User: The target is an RNA-binding protein from Desulfuromonadaceae, possibly a single domain of it.

Target sequence: MLVDFYVGNIAFETTEEELQKLFEVAGKVRSIHMITDHQTGQFKGCAYVKMADVKVREVVDTLDGALLGPRKIEVSEARPQKPGPPARPGSGKKPNRPGKRRL

Starting nanobody, numbered sequentially along the chain: QVQLQESGGGLVQAGGSLRLSCAASGYTGSILYMGWYRQAPGKEREFVAAIIGEDLTMYADSVKGRFTISRDNAKNTVYLQMNSLKPEDTAVYYCAAQVFKSREELYWGQGTQVTVSS

A model of the two together, with the target as the first chain:
Amino acid sequence: MLVDFYVGNIAFETTEEELQKLFEVAGKVRSIHMITDHQTGQFKGCAYVKMADVKVREVVDTLDGALLGPRKIEVSEARPQKPGPPARPGSGKKPNRPGKRRL
Amino acid sequence: QVQLQESGGGLVQAGGSLRLSCAASGYTGSILYMGWYRQAPGKEREFVAAIIGEDLTMYADSVKGRFTISRDNAKNTVYLQMNSLKPEDTAVYYCAAQVFKSREELYWGQGTQVTVSS
């Protein structure tokens, strides 16, 4: 069973190998996607890590807030992108979104 | 709850070497991270090196190839071997530790002075 994790606040100089070795403390890493700016190719300080046969709570409890070099990383379960709530009655302006979710 | 005790600082000529030690005590769990930071007068504290879990080592670019972090089998003591020291390495060196399954603050030592003369 595969589980995806979102990882934020990663120092820009961090390598994929270093991130993989950290996550291997909590279980088997299947793949890592370092998120880059699509125009410049520069690493944006966040990543998705796919792990096999792990429990979400155990990985998060072990690694959320862990130091990776100079920075404490943030780790959460990557959720499938949900369909947005139904459009507001009457208007479809800019993707609103509001910058806020319904409850 | 974790106490960290640094040792090994001192005065050394440029090109010389020092070995810092940091011993952790007062904790019954597992330590995830042990590492070193340094602070020169008038500057912010900066990361130097860390060992994470069993064998992940990381270094600031300014020290790569000159400094080596290591841990003994007890996992509660780490060493920083500092070779080819430069005057810009002069700083107070602080040990830091983070425990497994804790998202609380880092534990810090009191610091040890390293002075590299030209």

Reply: Every structure here, and every gain, loss or lack of change in binding, is computed rather than measured.

User: The first trial is Arg103Phe, in the binder's CDR3. What happens?

Reply: The variant is expected to be a weaker binder. Arg103 lies against the target's Asp61 and Asp64, forming a salt bridge with Asp64. Phenylalanine instead contacts target Thr62, Leu63, Gly65 and Ala66, which apparently does not make up for what arginine provides. The starting design remains the reference for comparison.

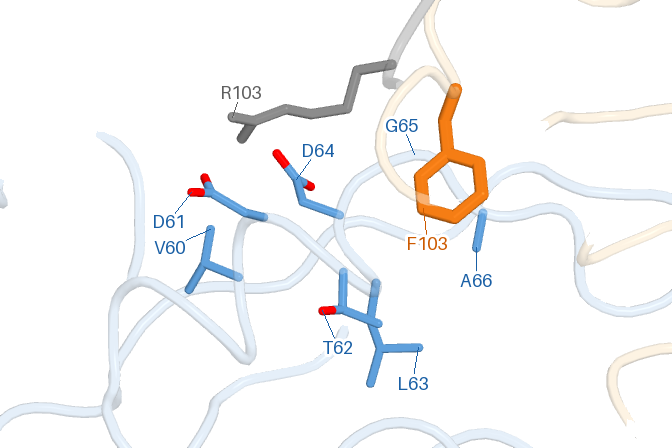
Arg103Phe beside target Asp61 to Ala66, with the old side chain gray, the new one orange and target residues blue. These views use one predicted model apiece and draw its polar contacts as dashes; the text follows the consensus of the predictions, so the two can differ.

User: What about Leu56Met, in CDR2?

Reply: This is expected to be a stronger binder, and it becomes the reference. Leu56 rests on the target helix at Glu18, Lys21 and Leu22, while methionine covers Glu17, Glu18 and Lys21. Its flexible chain may suit the aliphatic stems of these charged residues.

The pose also shifts. The binder's Tyr37 gains contact with target Leu67 and a hydrogen bond to the Gly69 backbone, and its Ile52 moves from target Leu68 to Lys21. Its Gln98 loses a hydrogen bond to target Gly65, and its Arg103 now pairs with target Asp61.

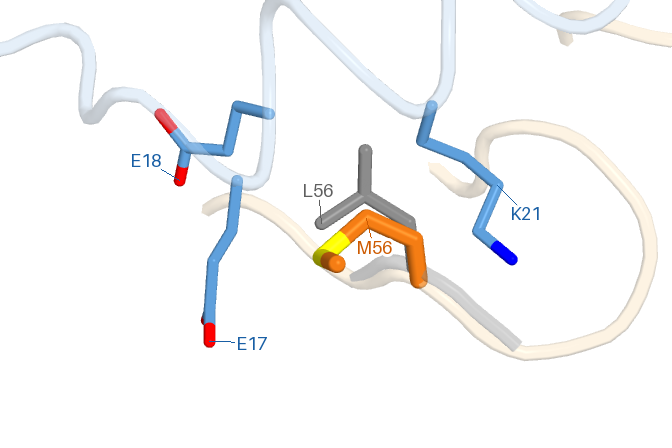
Leu56Met near target Glu17, Glu18 and Lys21, with the old binder laid onto the new pose.

User: How does Arg103Asn fare on that reference?

Reply: A much weaker binder is expected. Asparagine is short and neutral, so it cannot reproduce the salt bridge to target Asp61. No reliable pose emerges, however, so the cause is uncertain. Arg103 stays.

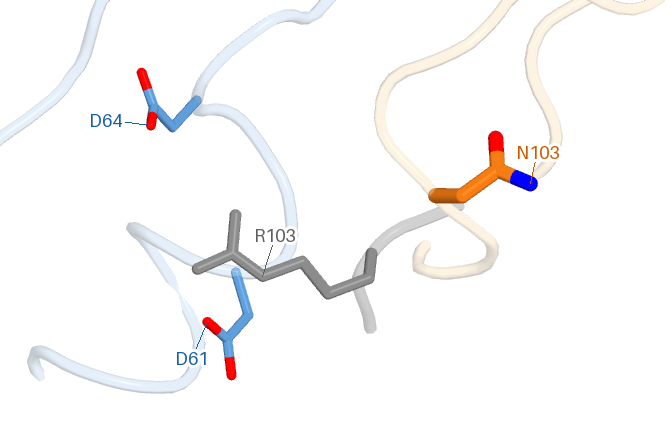
Arg103Asn near target Asp61 and Asp64, with the variant laid onto the earlier pose.

User: And Met58Phe, in CDR2?

Reply: It is expected to be a much weaker binder and is not kept. Both side chains touch target Glu18, Leu68 and Gly69, so the local contacts do not explain the drop. Elsewhere, the binder's Tyr37 loses its hold on target Leu67 and Gly69, and several contacts revert to the starting arrangement. The rigid ring may change how the binder sits.

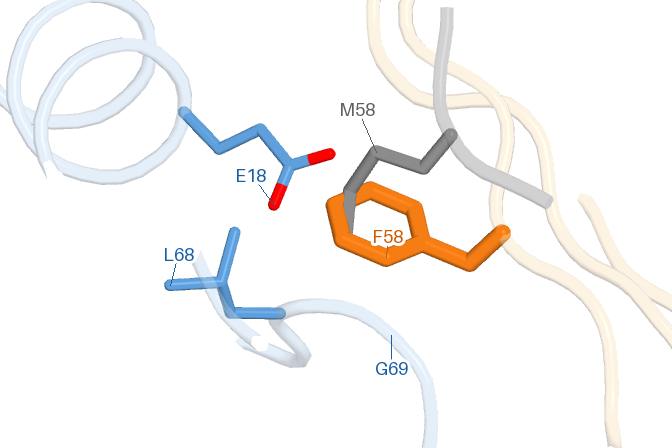
Met58Phe with target Glu18, Leu68 and Gly69.

User: What does Tyr33Phe do in CDR1?

Reply: The expectation is a much weaker binder, so Tyr33 stays. Either ring lies on target Leu67, but phenylalanine lacks the hydroxyl, and the hydrogen bond to the target's Gly69 backbone disappears. The binder's Tyr37 also leaves target Leu67. The hydrogen bond may help anchor this particular arrangement.

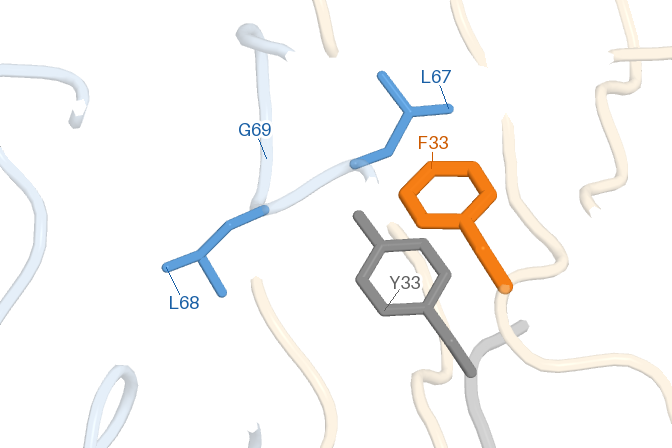
Tyr33Phe with target Leu67, Leu68 and Gly69.

User: What comes of Ile52Val, in CDR2?

Reply: This variant is expected to be a much weaker binder and is set aside. Isoleucine touches target Lys21, whereas valine, a methyl group smaller, touches Leu22. The binder's Phe100 also loses contact with target Leu22 and Ala66, suggesting that in this setting the small change disturbs packing farther away.

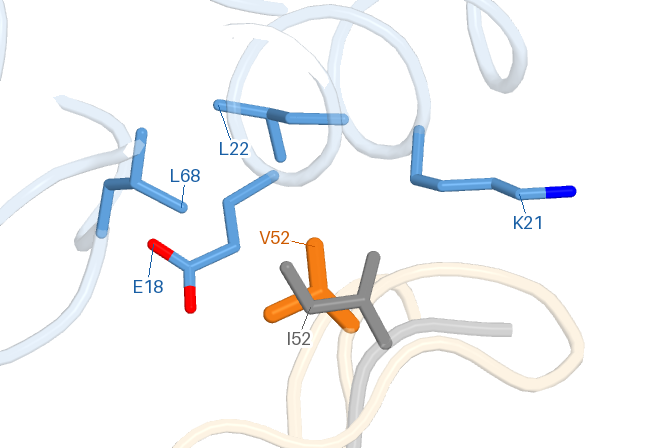
Ile52Val among target Glu18, Lys21, Leu22 and Leu68.

User: How about Phe100Pro, in CDR3?

Reply: With proline, the design is expected to be a much weaker binder. Phe100 occupies a largely hydrophobic patch formed by target Leu22, Val25, Thr62, Leu63 and Ala66. Proline offers far less surface and constrains the loop backbone. Either could matter, but the variant cannot be placed with confidence. Phe100 is retained.

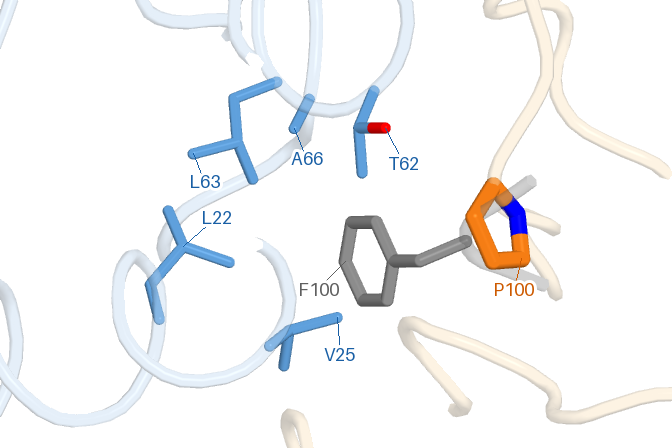
Phe100Pro with target Leu22, Val25, Thr62, Leu63 and Ala66.

User: What is the effect of Met58Asn?

Reply: It is expected to make a much weaker binder, leaving the reference unchanged. Met58 lies against target Glu18, Leu68 and Gly69. A short polar amide probably covers that surface poorly, though there is no dependable pose to show it.

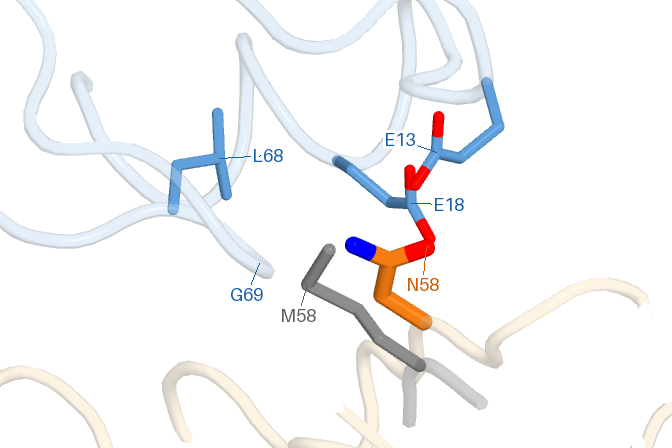
Met58Asn near target Glu18, Leu68 and Gly69.

User: What if Arg103Phe is made on the reference carrying Met56?

Reply: Here too, a weaker binder is expected. The salt bridge to target Asp61 goes, and the ring only grazes target Arg102. It seems to gain little packing in exchange, so arginine stays.

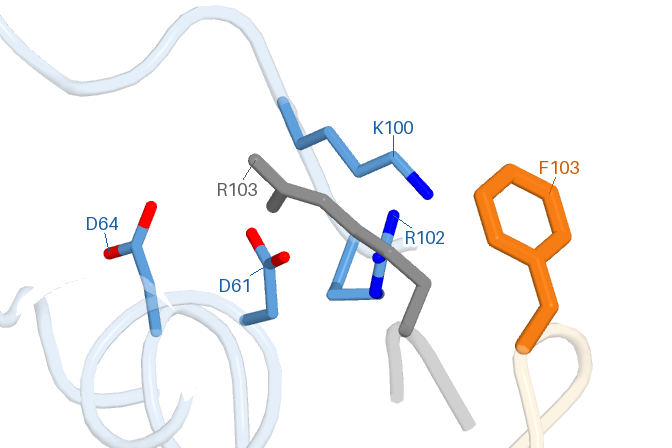
Arg103Phe with target Asp61, Asp64 and Arg102.

User: And Gln98Lys, in CDR3?

Reply: That design is expected to be a much weaker binder and is dropped. Gln98 sits against the target strand at Ala66 and Leu67 and hydrogen-bonds to the Leu67 backbone. Lysine turns instead to target Thr62 and the Asp61 backbone.

The binder's Lys101 gains a salt bridge with target Glu58, but its Tyr33 loses the bond to target Gly69, and its Phe100 leaves target Leu22 and Ala66. Glutamine's amide can both donate and accept hydrogen bonds, which may suit the strand edge better than lysine's amine.

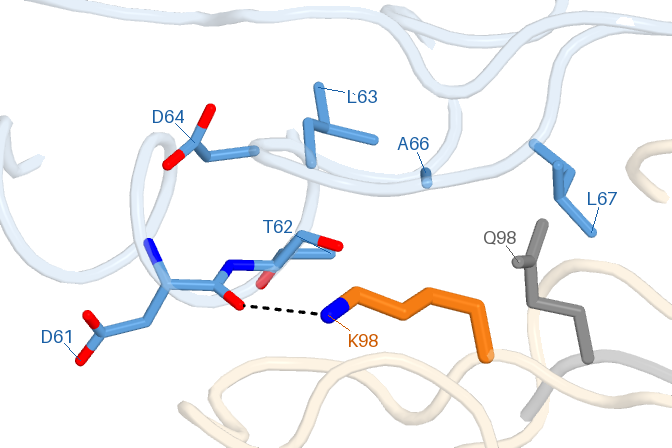
Gln98Lys with target Asp61, Thr62, Ala66 and Leu67.

User: How does Phe100Tyr turn out?

Reply: A much weaker binder is the expected result, so Phe100 stays. Tyrosine hydrogen-bonds to the target's Val25 backbone and still touches Val25 and Thr62, but gives up Leu22, Leu63 and Ala66. Accommodating the hydroxyl may draw the ring away from the hydrophobic patch.

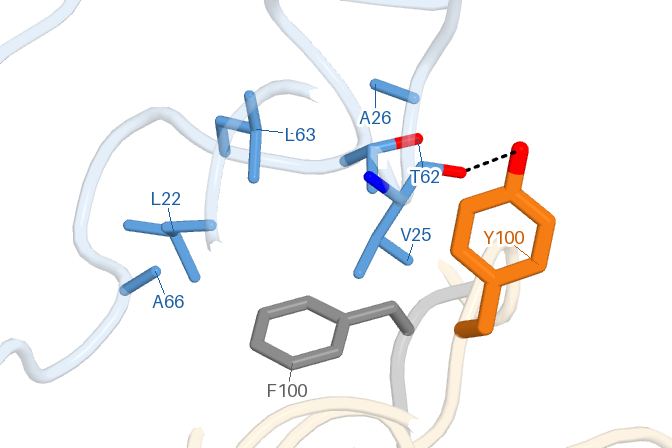
Phe100Tyr with target Leu22, Val25, Thr62, Leu63 and Ala66.

User: What happens with Tyr33Phe, Gly53Leu and Met58Phe together?

Reply: The combination is expected to be a stronger binder and becomes the reference. In CDR2, Gly53 makes no lasting contact, while leucine reaches Lys21 and Val25 on the target helix. Phe33 keeps target Leu67 without the Gly69 hydrogen bond, and Phe58 keeps target Glu18, Leu68 and Gly69.

The pose shifts as well. The binder's Leu32 moves from target Val25 to Ala66, its Ile52 regains target Leu68, and its Gln98 bonds to the target's Gly65 backbone again. Its Tyr37 loses target Leu67 and Gly69.

Each phenylalanine replacement alone is predicted to be very unfavorable, so their effects depend on context. Leu53 may support a pose that suits both rings, but it is not tried alone and cannot take sole credit.

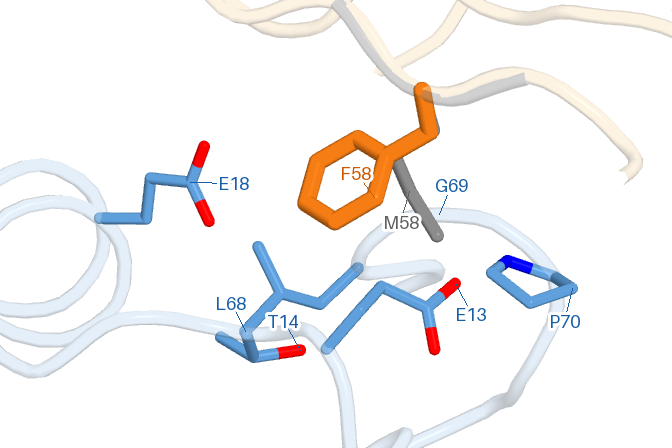
Met58Phe near target Glu18, Leu68, Gly69 and Pro70, with the old binder laid onto the new pose.

User: What does Ile52Val do on this reference?

Reply: Now it is expected to give a stronger binder, and it is carried forward. Valine keeps isoleucine's contact with target Leu68. The binder's Arg103 gains packing against target Asp64, while its Leu53 loses target Lys21. These changes do not clearly explain the gain. The smaller residue may fit better once Leu53 and Phe58 are present, which would account for its opposite effect earlier.

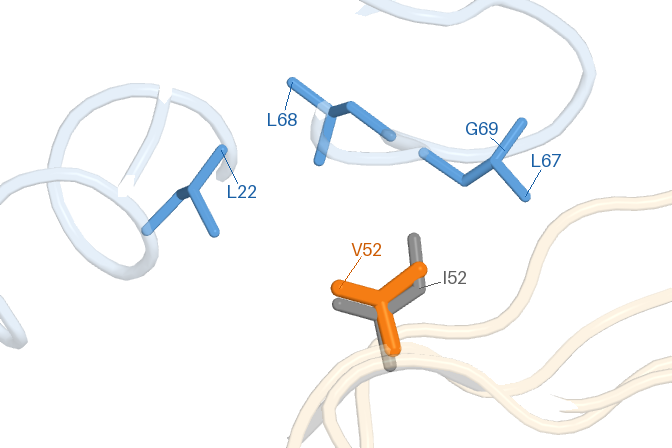
Ile52Val with target Leu22, Leu67, Leu68 and Gly69.

User: What about Met56Ala?

Reply: The alanine variant is expected to be a weaker binder. Met56 spans target Glu18, Lys21 and Leu68, but alanine reaches only Glu18. The binder's Leu53 regains target Lys21, apparently without compensating. Side-chain reach seems useful here, and Met56 stays.

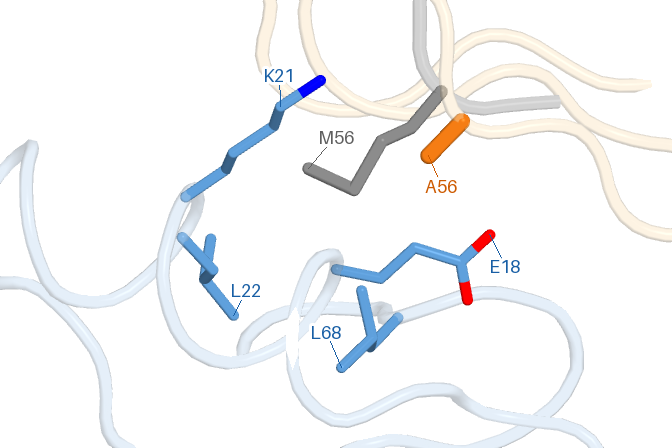
Met56Ala with target Glu18, Lys21, Leu22 and Leu68.

User: How do Phe33Trp, Asp55Pro and Gln98Phe fare together?

Reply: They are expected to produce a much weaker binder, and none is kept. In the reference, Phe33 rests on target Leu67, Asp55 in CDR2 forms a salt bridge with target Lys21, and Gln98 bonds to the target backbone at Gly65 and Leu67. The replacements add bulk near the strand and remove both the charge and the amide. With no trustworthy pose and no separate trials, the loss cannot be assigned to any one of them.

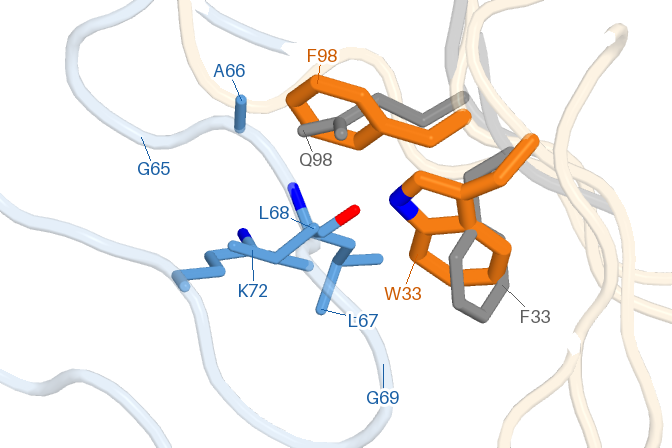
Gln98Phe and Phe33Trp near target Gly65 to Gly69, with the variant laid onto the earlier pose.

User: And Phe58Ile?

Reply: Isoleucine is expected to leave a much weaker binder, so Phe58 stays. The ring covers target Glu18, Leu68, Gly69 and Pro70, while isoleucine keeps only Leu68 and Gly69. The binder's Val52, Phe100 and Arg103 also lose packing against target Leu68, Thr62 and Asp64, respectively. A shorter, branched side chain seems unable to span the helix and loop.

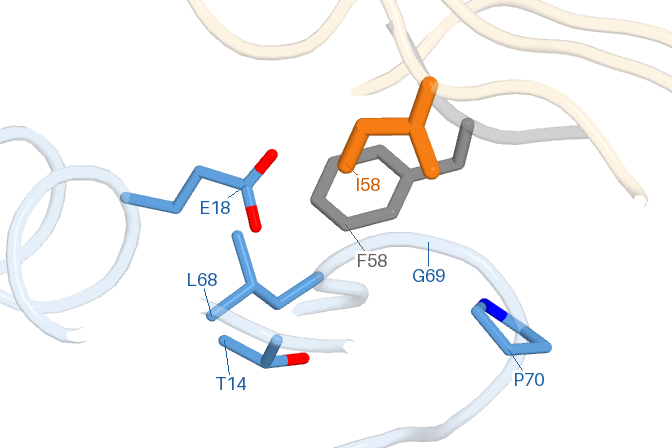
Phe58Ile with target Glu18, Leu68, Gly69 and Pro70.

User: What is the outcome of Arg103Met?

Reply: It is expected to be about as strong a binder as the reference, which is retained. Methionine gives up the salt bridge and packing with target Asp64 and touches Ala66 instead. The charge therefore appears dispensable in this setting, perhaps because another long, flexible side chain can find alternative packing.

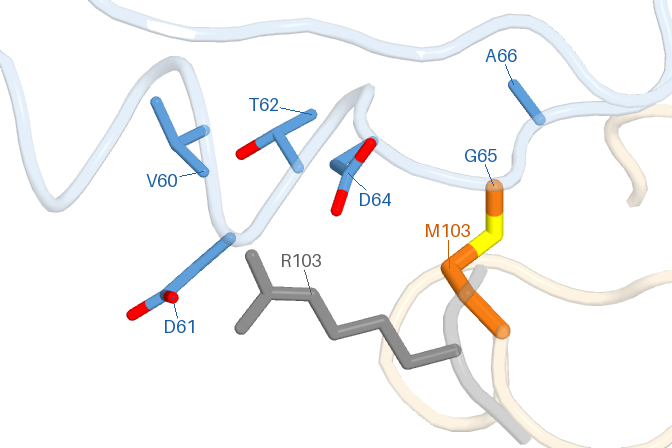
Arg103Met with target Asp61, Asp64, Gly65 and Ala66.

User: Which design is best overall, and what does this target want from a binder?

Reply: The best carries Tyr33Phe, Ile52Val, Gly53Leu, Leu56Met and Met58Phe. It is expected to be a much stronger binder than the start, and its interface is modelled with confidence.

Its sequence is: QVQLQESGGGLVQAGGSLRLSCAASGYTGSILFMGWYRQAPGKEREFVAAIVLEDMTFYADSVKGRFTISRDNAKNTVYLQMNSLKPEDTAVYYCAAQVFKSREELYWGQGTQVTVSS

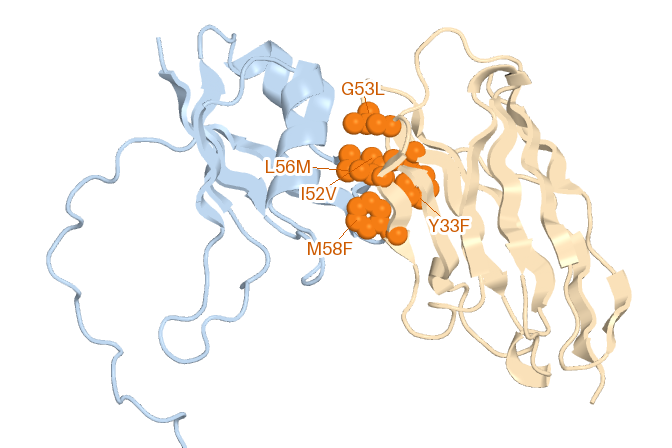
The final complex, with the target pale blue, the binder pale orange and side chains that differ from the start as orange spheres.

The predictions favor hydrophobic coverage of the target's Glu18 to Val25 helix and its Ala66 to Pro70 stretch. On the binder, that means a long, flexible Met56, a broad Phe58 and a compact Val52 around target Leu68, with Leu53 on target Leu22 and Val25 and Phe33 on target Leu67. These work as a set, since Phe33, Val52 and Phe58 are each unfavorable alone on the earlier reference.

In CDR3, they favor the plain aromatic ring of Phe100 against target Val25 and Thr62, and the amide of Gln98 along the target's strand backbone. Binder position 103 accepts arginine or methionine. The binder's Ser102 bonds to the target backbone and its Asp55 pairs with target Lys21, though neither is varied alone.

The replacements to avoid in the binder, by these predictions, are alanine at 56, asparagine or isoleucine at 58, lysine at 98, proline or tyrosine at 100, and phenylalanine or asparagine at 103.